A leucine on a helix of the target sits where the starting nanobody's first and third binding loops meet, with charged side chains nearby. The target is a polymerase beta nucleotidyltransferase domain-containing protein from Verrucomicrobiota. Every structure and binding effect here comes from computation, not from experiment.

Target: MSVEGISELKETAVAYQAAVQFPALNDPRYPVHRVARSLDPYLRVIVERFQPERIILFGSYAYGQPDEHSDFDLLIIRRNIISEKASNMEIAGAFWDVPGQRPSFTILSKTPERIADRLAVKSPFYEEILGKGLEVYVAS

Starting nanobody: EVQLVESGGGLVQAGGSLRLFCAASGFTSDSWLSAWLRQAPGKRREWVALIFRDGKTYYADSVKDRFTISRDNAKNTVSLQMNSLKPEDTAIYFCARSRVGSQLLWGQGTQVTVSS

Predicted structure:
Amino acid sequence: MSVEGISELKETAVAYQAAVQFPALNDPRYPVHRVARSLDPYLRVIVERFQPERIILFGSYAYGQPDEHSDFDLLIIRRNIISEKASNMEIAGAFWDVPGQRPSFTILSKTPERIADRLAVKSPFYEEILGKGLEVYVAS
Amino acid sequence: EVQLVESGGGLVQAGGSLRLFCAASGFTSDSWLSAWLRQAPGKRREWVALIFRDGKTYYADSVKDRFTISRDNAKNTVSLQMNSLKPEDTAIYFCARSRVGSQLLWGQGTQVTVSS
């Protein structure tokens, strides 16, 4: 191994040690803890590519009874998006870069202002997400 | 059942200030979202301000630079400082807060009236 190769390994190791972590996935109070390794690489792709403000897990893996057919349901709180549909599509597209069998996802992108609009109308769907959901990522 | 209680409302002259408070007993400080909303007579409810656990805040355009949302974790309260009040700010103001493992909690509201 060359000196150049050793330097590259050290830089890779430092980058890995600084990589974003998702400790909320390992909280045994939430069903997702049983499958944290299945979700972790996808959260990593989202954070690295799109720098969201927050990611909230909702649905059965947060507060229900998931099975092998259940989606990972993610609310992605983001700024600088052209549209929510476009943001959802680009995030889902990035999942093809994760090797292995891909789980099913539901991706909802919202700006903080659009979340506030859903609160104003007391949307039962968003009240459940914002009350019971698990905050799995917060930007530093 | 835990509920949120708003206080600090009242009558104020245009250009004046008020500070609203939102408190709950037994509510943990790990709420990740708190919000103020308002509803004026004959109008639909609108959001005013959000604050997240990390301290990040957002404001509706109509109140930006006049209102400040803040959180006091030691007192388990969220507050809304309202400066340069206008008659258009007249409304019932509601607090909403998340709680881990529970539905979003709502207060019953406090009246703010801004006279000319």

Numbering runs sequentially along each chain, not by an antibody scheme. That leucine is the target's Leu130, contacted by the binder's Trp32 and Leu33 in CDR1 and Leu104 in CDR3. CDR2 faces the target's Glu53, Arg54 and Glu135, while framework residues lie along the helix spanning Pro112 to Ala120. Each candidate alters the current lead, initially this nanobody, and is compared with it.

## Proline in CDR1

What happens with L33P and S98K?

Result: Predicted binding is greatly reduced, and no reliable pose emerges. The binder's Leu33 rested against target Leu130, while Ser98 in CDR3 only grazed Leu130 and Gly131. Proline may distort the loop, or lysine may bring too much bulk and charge.

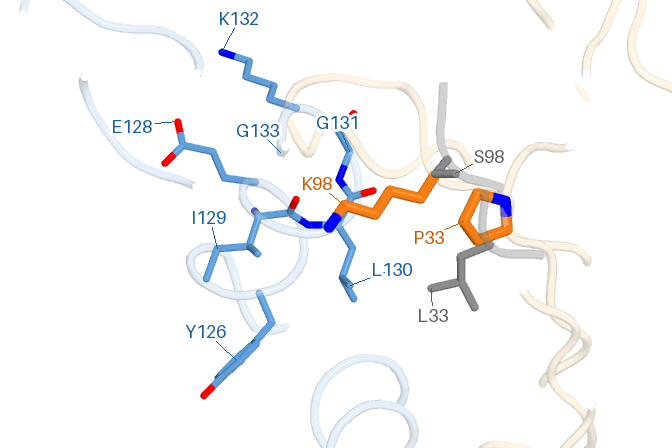
L33P and S98K overlaid on the earlier pose near target Leu130 and Gly131, with old side chains gray, new ones orange and target residues blue. Each close-up shows one of several predicted models, with close polar atoms joined by dashes; some don't hold up in repeat predictions, and the text doesn't count them.

## Glycine in CDR1

And if L33G accompanies S98K?

Result: Again, predicted binding falls sharply, without a trustworthy pose. Glycine removes the side chain that met target Leu130, but since both candidates share S98K, position 33 cannot take the blame alone.

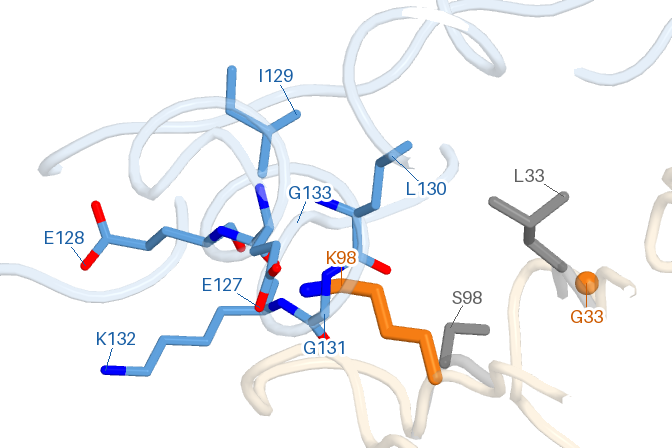
L33G and S98K overlaid on the earlier pose near target Leu130 and Gly131.

## Positions 58 and 99

How do Y58L and R99H fare?

Result: Predicted binding is essentially unchanged, so the lead stays. In CDR2, Leu58 gives up tyrosine's hydrogen bond to target Glu53, keeps Pro112 and adds Glu113, suggesting the bond is dispensable. In CDR3, histidine skims target Gly131 just as arginine did.

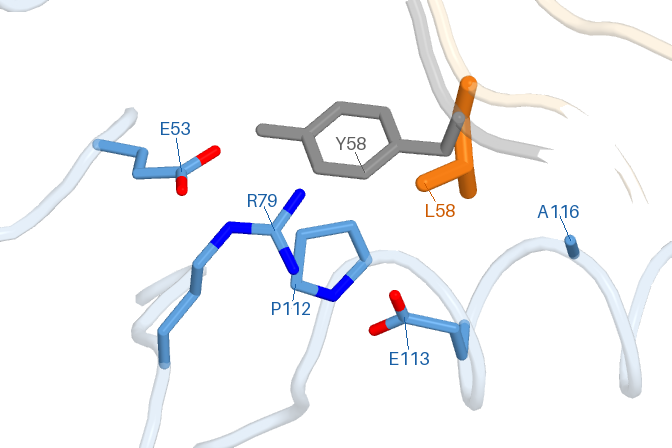
Y58L beside target Glu53, Pro112 and Glu113.

## An acid at 33

What about L33D with S102G?

Result: The pair greatly reduces predicted binding and leaves the pose uncertain. Aspartate is a poor chemical match for target Leu130. Ser102 in CDR3 bonded to target Lys132 backbone to backbone, which glycine could also do, though it may loosen the loop.

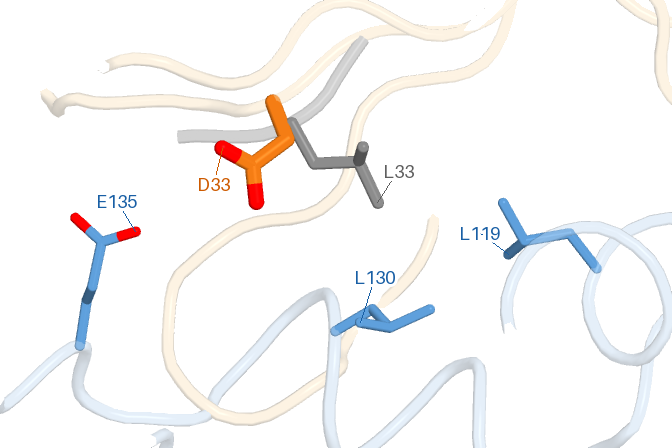
L33D overlaid on the earlier pose near target Leu119, Leu130 and Glu135.

## Polar residues in CDR2

What do L50Q and F52H do?

Result: Predicted binding drops steeply, with no dependable pose. The binder's Leu50 covered target Ala116, and Phe52 lay against target Arg54. Both replacements are more polar and plausibly less suited to burial there.

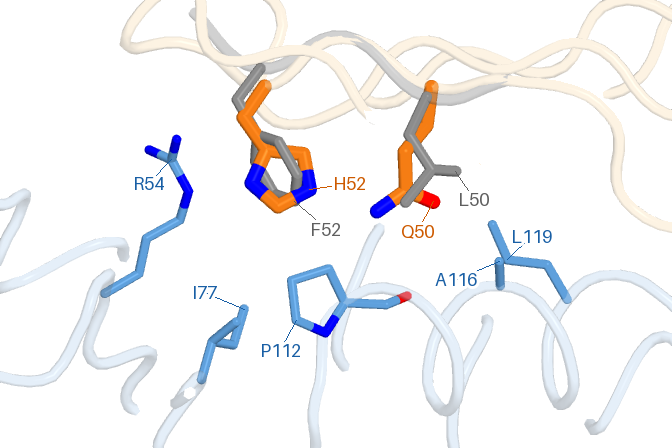
L50Q and F52H overlaid on the earlier pose near target Arg54 and Ala116.

## Lysine and serine

How does the interface take L33K and L104S?

Result: Predicted binding is much reduced, and the binder cannot be placed reliably. Both leucines touched target Leu130, and Leu104 also met Glu127. A charge and a small hydroxyl probably make a poor cover for this greasy spot.

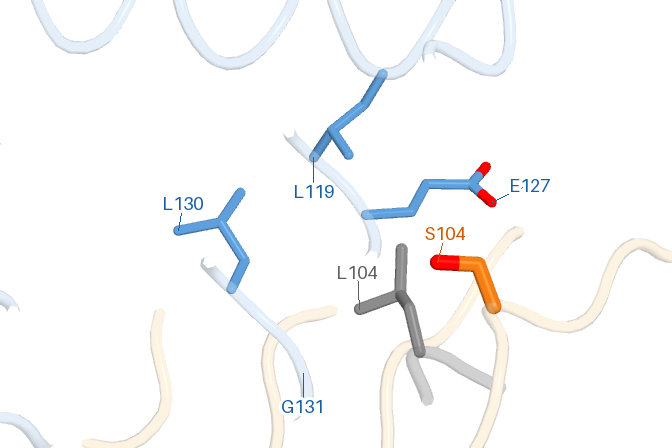
L104S near target Leu119, Glu127 and Leu130.

## Positions 56 and 104

What follows from K56R and L104M?

Result: Predicted binding is improved, and this candidate becomes the current lead. Lys56 in CDR2 hardly reached the target, whereas arginine hydrogen-bonds to the backbone of its Ala139 and Ser140, despite the like charge of target Arg54 nearby. Flexible Met104 retains target Glu127 and Leu130 and adds Leu119 and Gly131. The binder's Trp106 also shifts its packing from Glu127 to Leu119. Either substitution could be responsible.

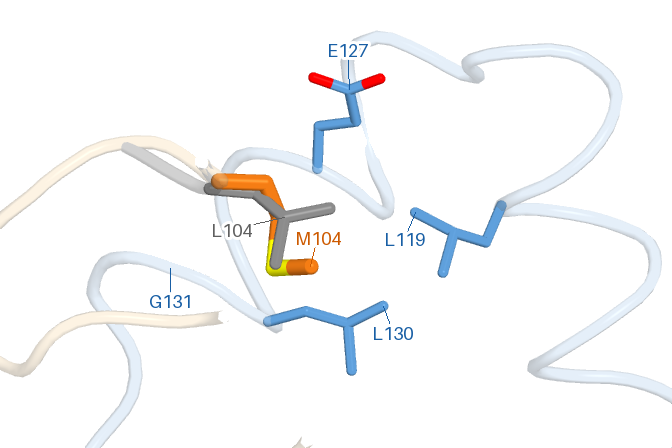
L104M among target Leu119, Glu127, Leu130 and Gly131.

## Glutamine and aspartate

Where do R56Q and V100D take the design?

Result: They reduce predicted binding. Gln56 loses arginine's bonds to the target backbone and merely brushes target Arg54. In CDR3, Asp100 stays as remote from target Tyr30 and Gly131 as valine was, so the lost bonds are the more visible explanation.

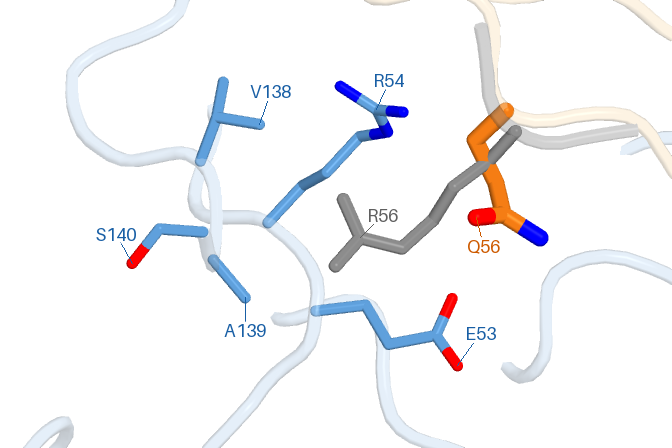
R56Q near target Arg54, Ala139 and Ser140.

## Proline and glycine in CDR3

What is the effect of V100P and Q103G?

Result: Predicted binding improves, and both substitutions enter the lead. Pro100, like valine, only skirts target Tyr30 and Gly131. Gly103 drops glutamine's faint contacts with target Glu127 and Glu128. The contacts do not explain the gain, though loop shape might.

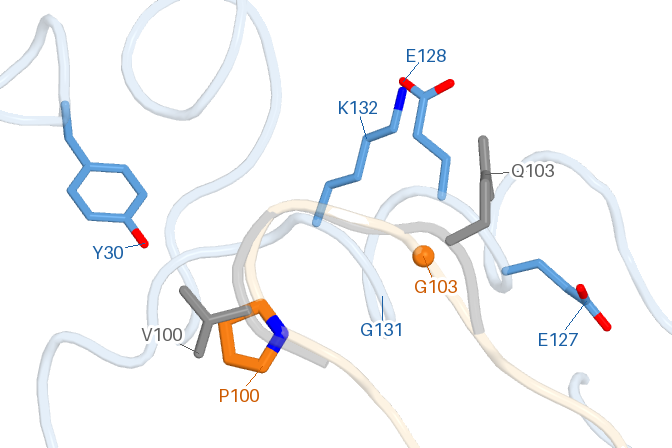
V100P and Q103G near target Tyr30, Glu127, Gly131 and Lys132.

## Positions 54 and 58

What if D54I joins Y58L?

Result: A large reduction in predicted binding follows. Ile54 in CDR2 still touches target Val138 but cannot make aspartate's salt bridge to target Arg54. Leu58 loses target Glu53 and Arg79, and the binder's Trp32 loses its packing against Glu135. Since Y58L appeared tolerable earlier, the salt bridge is the likelier cause.

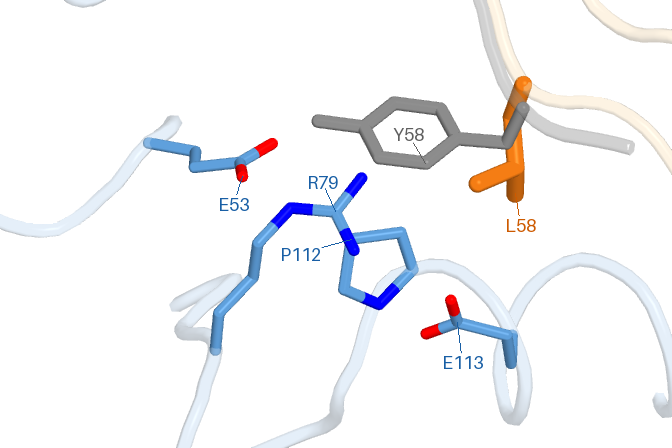
Y58L near target Glu53, Arg79, Pro112 and Glu113.

## Glutamine and tryptophan

How do Y58Q and G103W compare with the lead?

Result: Predicted binding is heavily reduced, with no credible pose. Glutamine removes the ring that lay against target Arg79 and Pro112, while tryptophan adds bulk where glycine scarcely met target Gly131 and Lys132. Either could disturb the fit.

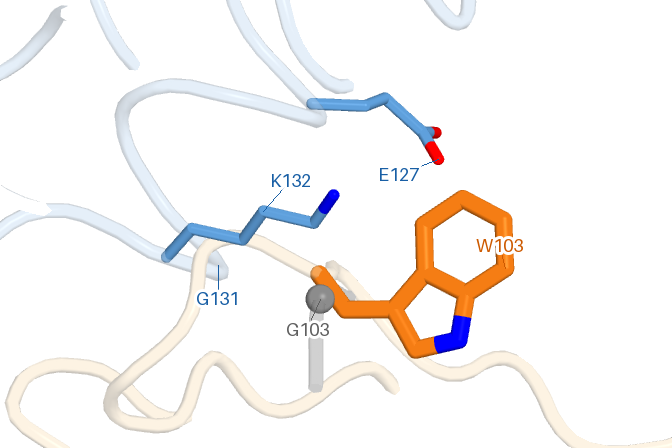
G103W overlaid on the earlier pose near target Glu127, Gly131 and Lys132.

## Positions 50 and 58

What comes of L50Y and Y58P?

Result: Predicted binding falls a long way, and the pose is unresolved. Tyrosine may be too large for leucine's place against target Ala116. Proline removes the ring beside target Pro112 and may strain the binder's backbone.

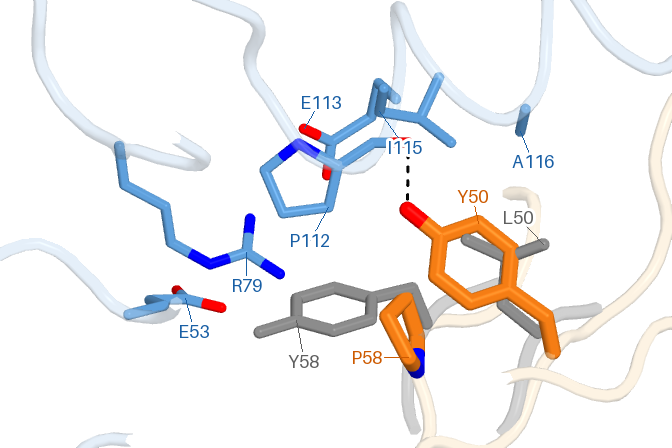
L50Y and Y58P near target Arg79, Pro112 and Ala116.

## Two aromatic substitutions

What does F52Y do alongside G103W?

Result: Together they greatly reduce predicted binding. Tyr52 keeps phenylalanine's contact with target Arg54, and Trp103 now reaches target Pro124, Glu127, Glu128 and Lys132. The binder's Ser102 regains its backbone bond to Lys132, while framework Arg45 loses one to target Ala120. The contacts do not account for so large a drop.

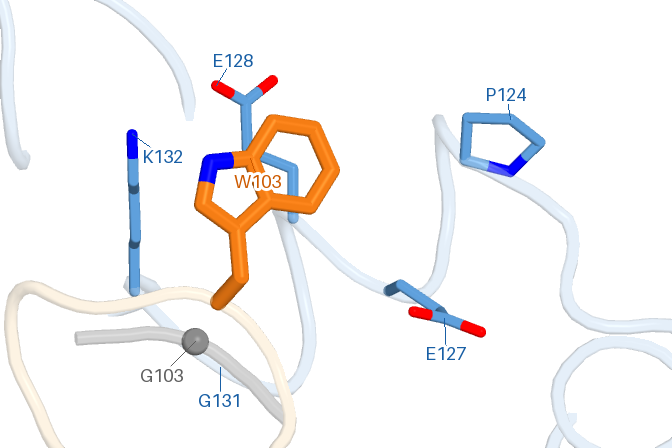
G103W against target Pro124, Glu127, Glu128 and Lys132.

## Positions 32 and 104

How do W32E and M104W play out?

Result: Predicted binding is sharply reduced, and no pose can be trusted. The binder's Trp32 lay against target Arg54, Ile56, Leu130 and Glu135 and bonded to Leu130's backbone. Glutamate brings charge to hydrophobic neighbours and may repel Glu135, while rigid tryptophan may not fit methionine's space.

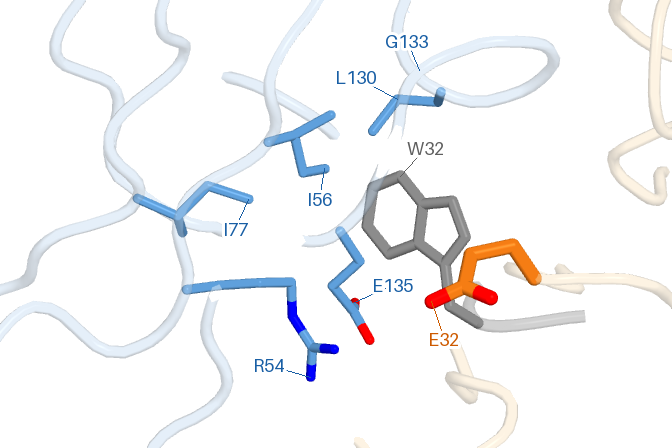
W32E near target Ile56, Leu130 and Glu135.

## The CDR2 charges

What happens under R53L and D54Y?

Result: The reduction in predicted binding is large. Salt bridges from binder Arg53 to target Glu135 and from binder Asp54 to target Arg54 both vanish. Leu53's backbone bonds to Arg54 and Tyr54 touches target Val138, apparently too little compensation. The binder's Trp32 and Arg45 also lose bonds to the target backbone.

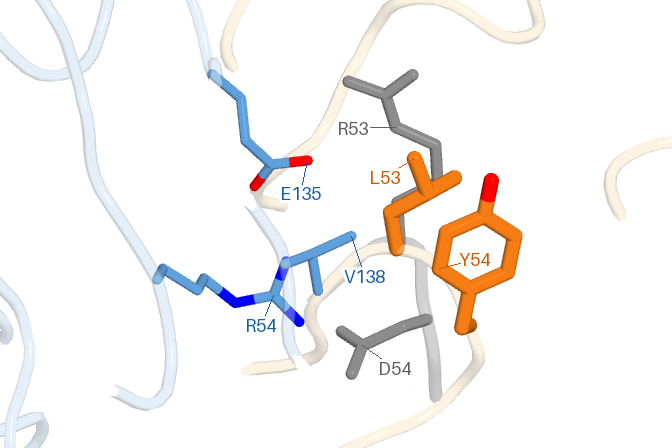
R53L and D54Y near target Arg54, Glu135 and Val138.

## Positions 56 and 101

What do R56G and G101V change?

Result: Predicted binding is reduced. Gly56 forfeits arginine's contact with target Glu53 and its bond to Ala139's backbone. In CDR3, Val101 meets target Tyr30, where glycine only grazed Gly131 and Lys132. Binder Trp32 loses target Arg54, and Arg45 its bond to Ala120. Both candidates that remove Arg56 decline, suggesting it contributes.

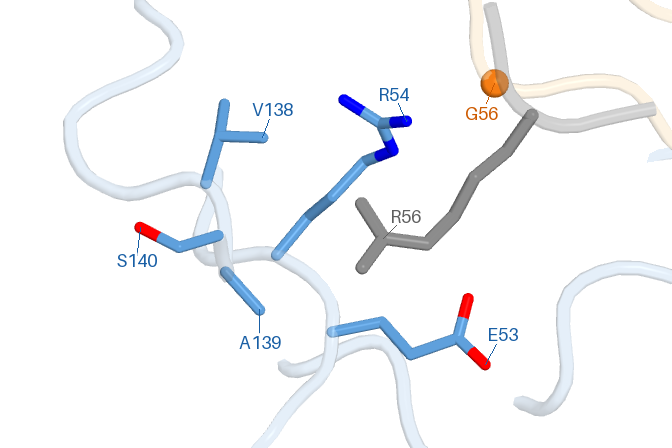
R56G near target Glu53, Arg54 and Ala139.

## Neighbours in CDR2

What about F52Y with R53P?

Result: Predicted binding is greatly reduced, without a convincing pose. Proline cannot form the salt bridge to target Glu135 and may bend CDR2. Tyrosine's added hydroxyl near target Arg54 is also suspect, but is never tested alone.

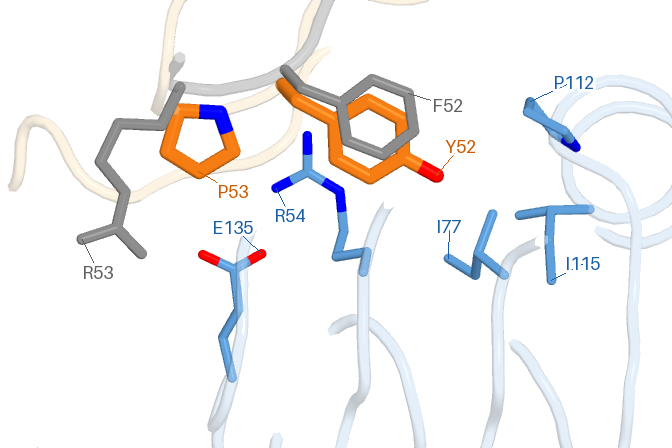
F52Y and R53P near target Arg54 and Glu135.

## Positions 32 and 58

What is the outcome of W32L and Y58F?

Result: Predicted binding is improved, giving a new lead. Leu32 keeps target Ile56, Leu130 and Glu135 but loses Arg54 and the bond to Leu130's backbone. Phe58 keeps target Arg79 and Pro112 without bonding to Glu53. Elsewhere, binder Ser98 settles against Leu130 and Gly101 gains a backbone bond to target Gly131, while binder Leu37 and Met104 lose Leu119 and Gly131 respectively. Hydrophobic fit may matter more here than the surrendered bonds, though neither substitution is isolated.

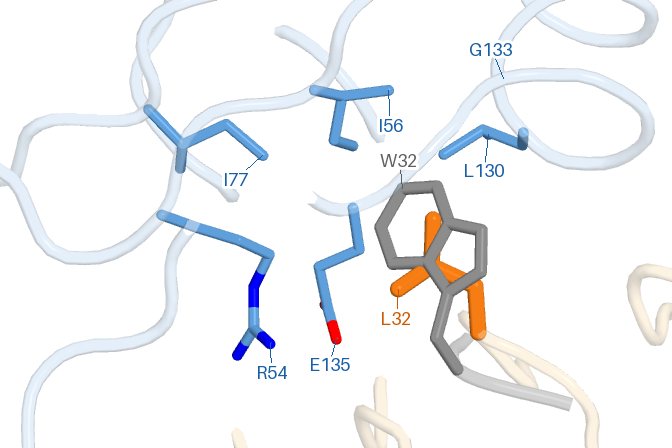
W32L near target Ile56, Leu130 and Glu135.

## What this target wants

This last lead is the best overall, carrying W32L, K56R, Y58F, V100P, Q103G and L104M. Its predicted binding is greatly improved over the start, and its modelled interface is confident.

Final nanobody: EVQLVESGGGLVQAGGSLRLFCAASGFTSDSLLSAWLRQAPGKRREWVALIFRDGRTFYADSVKDRFTISRDNAKNTVSLQMNSLKPEDTAIYFCARSRPGSGMLWGQGTQVTVSS

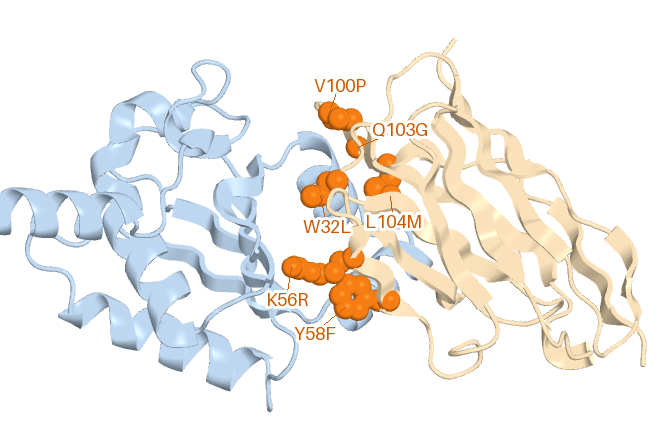
The final complex, with the target pale blue, the binder pale orange and side chains that differ from the start as orange spheres.

The predictions favor hydrophobic cover around target Leu130, supplied by the binder's Leu32, Leu33 and Met104. In CDR2, they favor Leu50 against target Ala116, Phe52 against target Arg54, and a nonpolar ring at 58 beside target Pro112. The framework's Leu37, Arg45, Trp47 and Trp106 also carry the interface, though they are never varied.

Charge is favored where it has a partner: binder Arg53 with target Glu135, binder Asp54 with target Arg54, and binder Arg56 with the backbone of target Ala139. In CDR3, the modelled preference is for proline at 100 together with glycine at 103.

The predictions argue against polar or charged residues in the hydrophobic patches, broken salt bridges, proline at 33, 53 or 58, and tryptophan at 103 or 104. Because substitutions always come in pairs, each single-position preference remains an inference.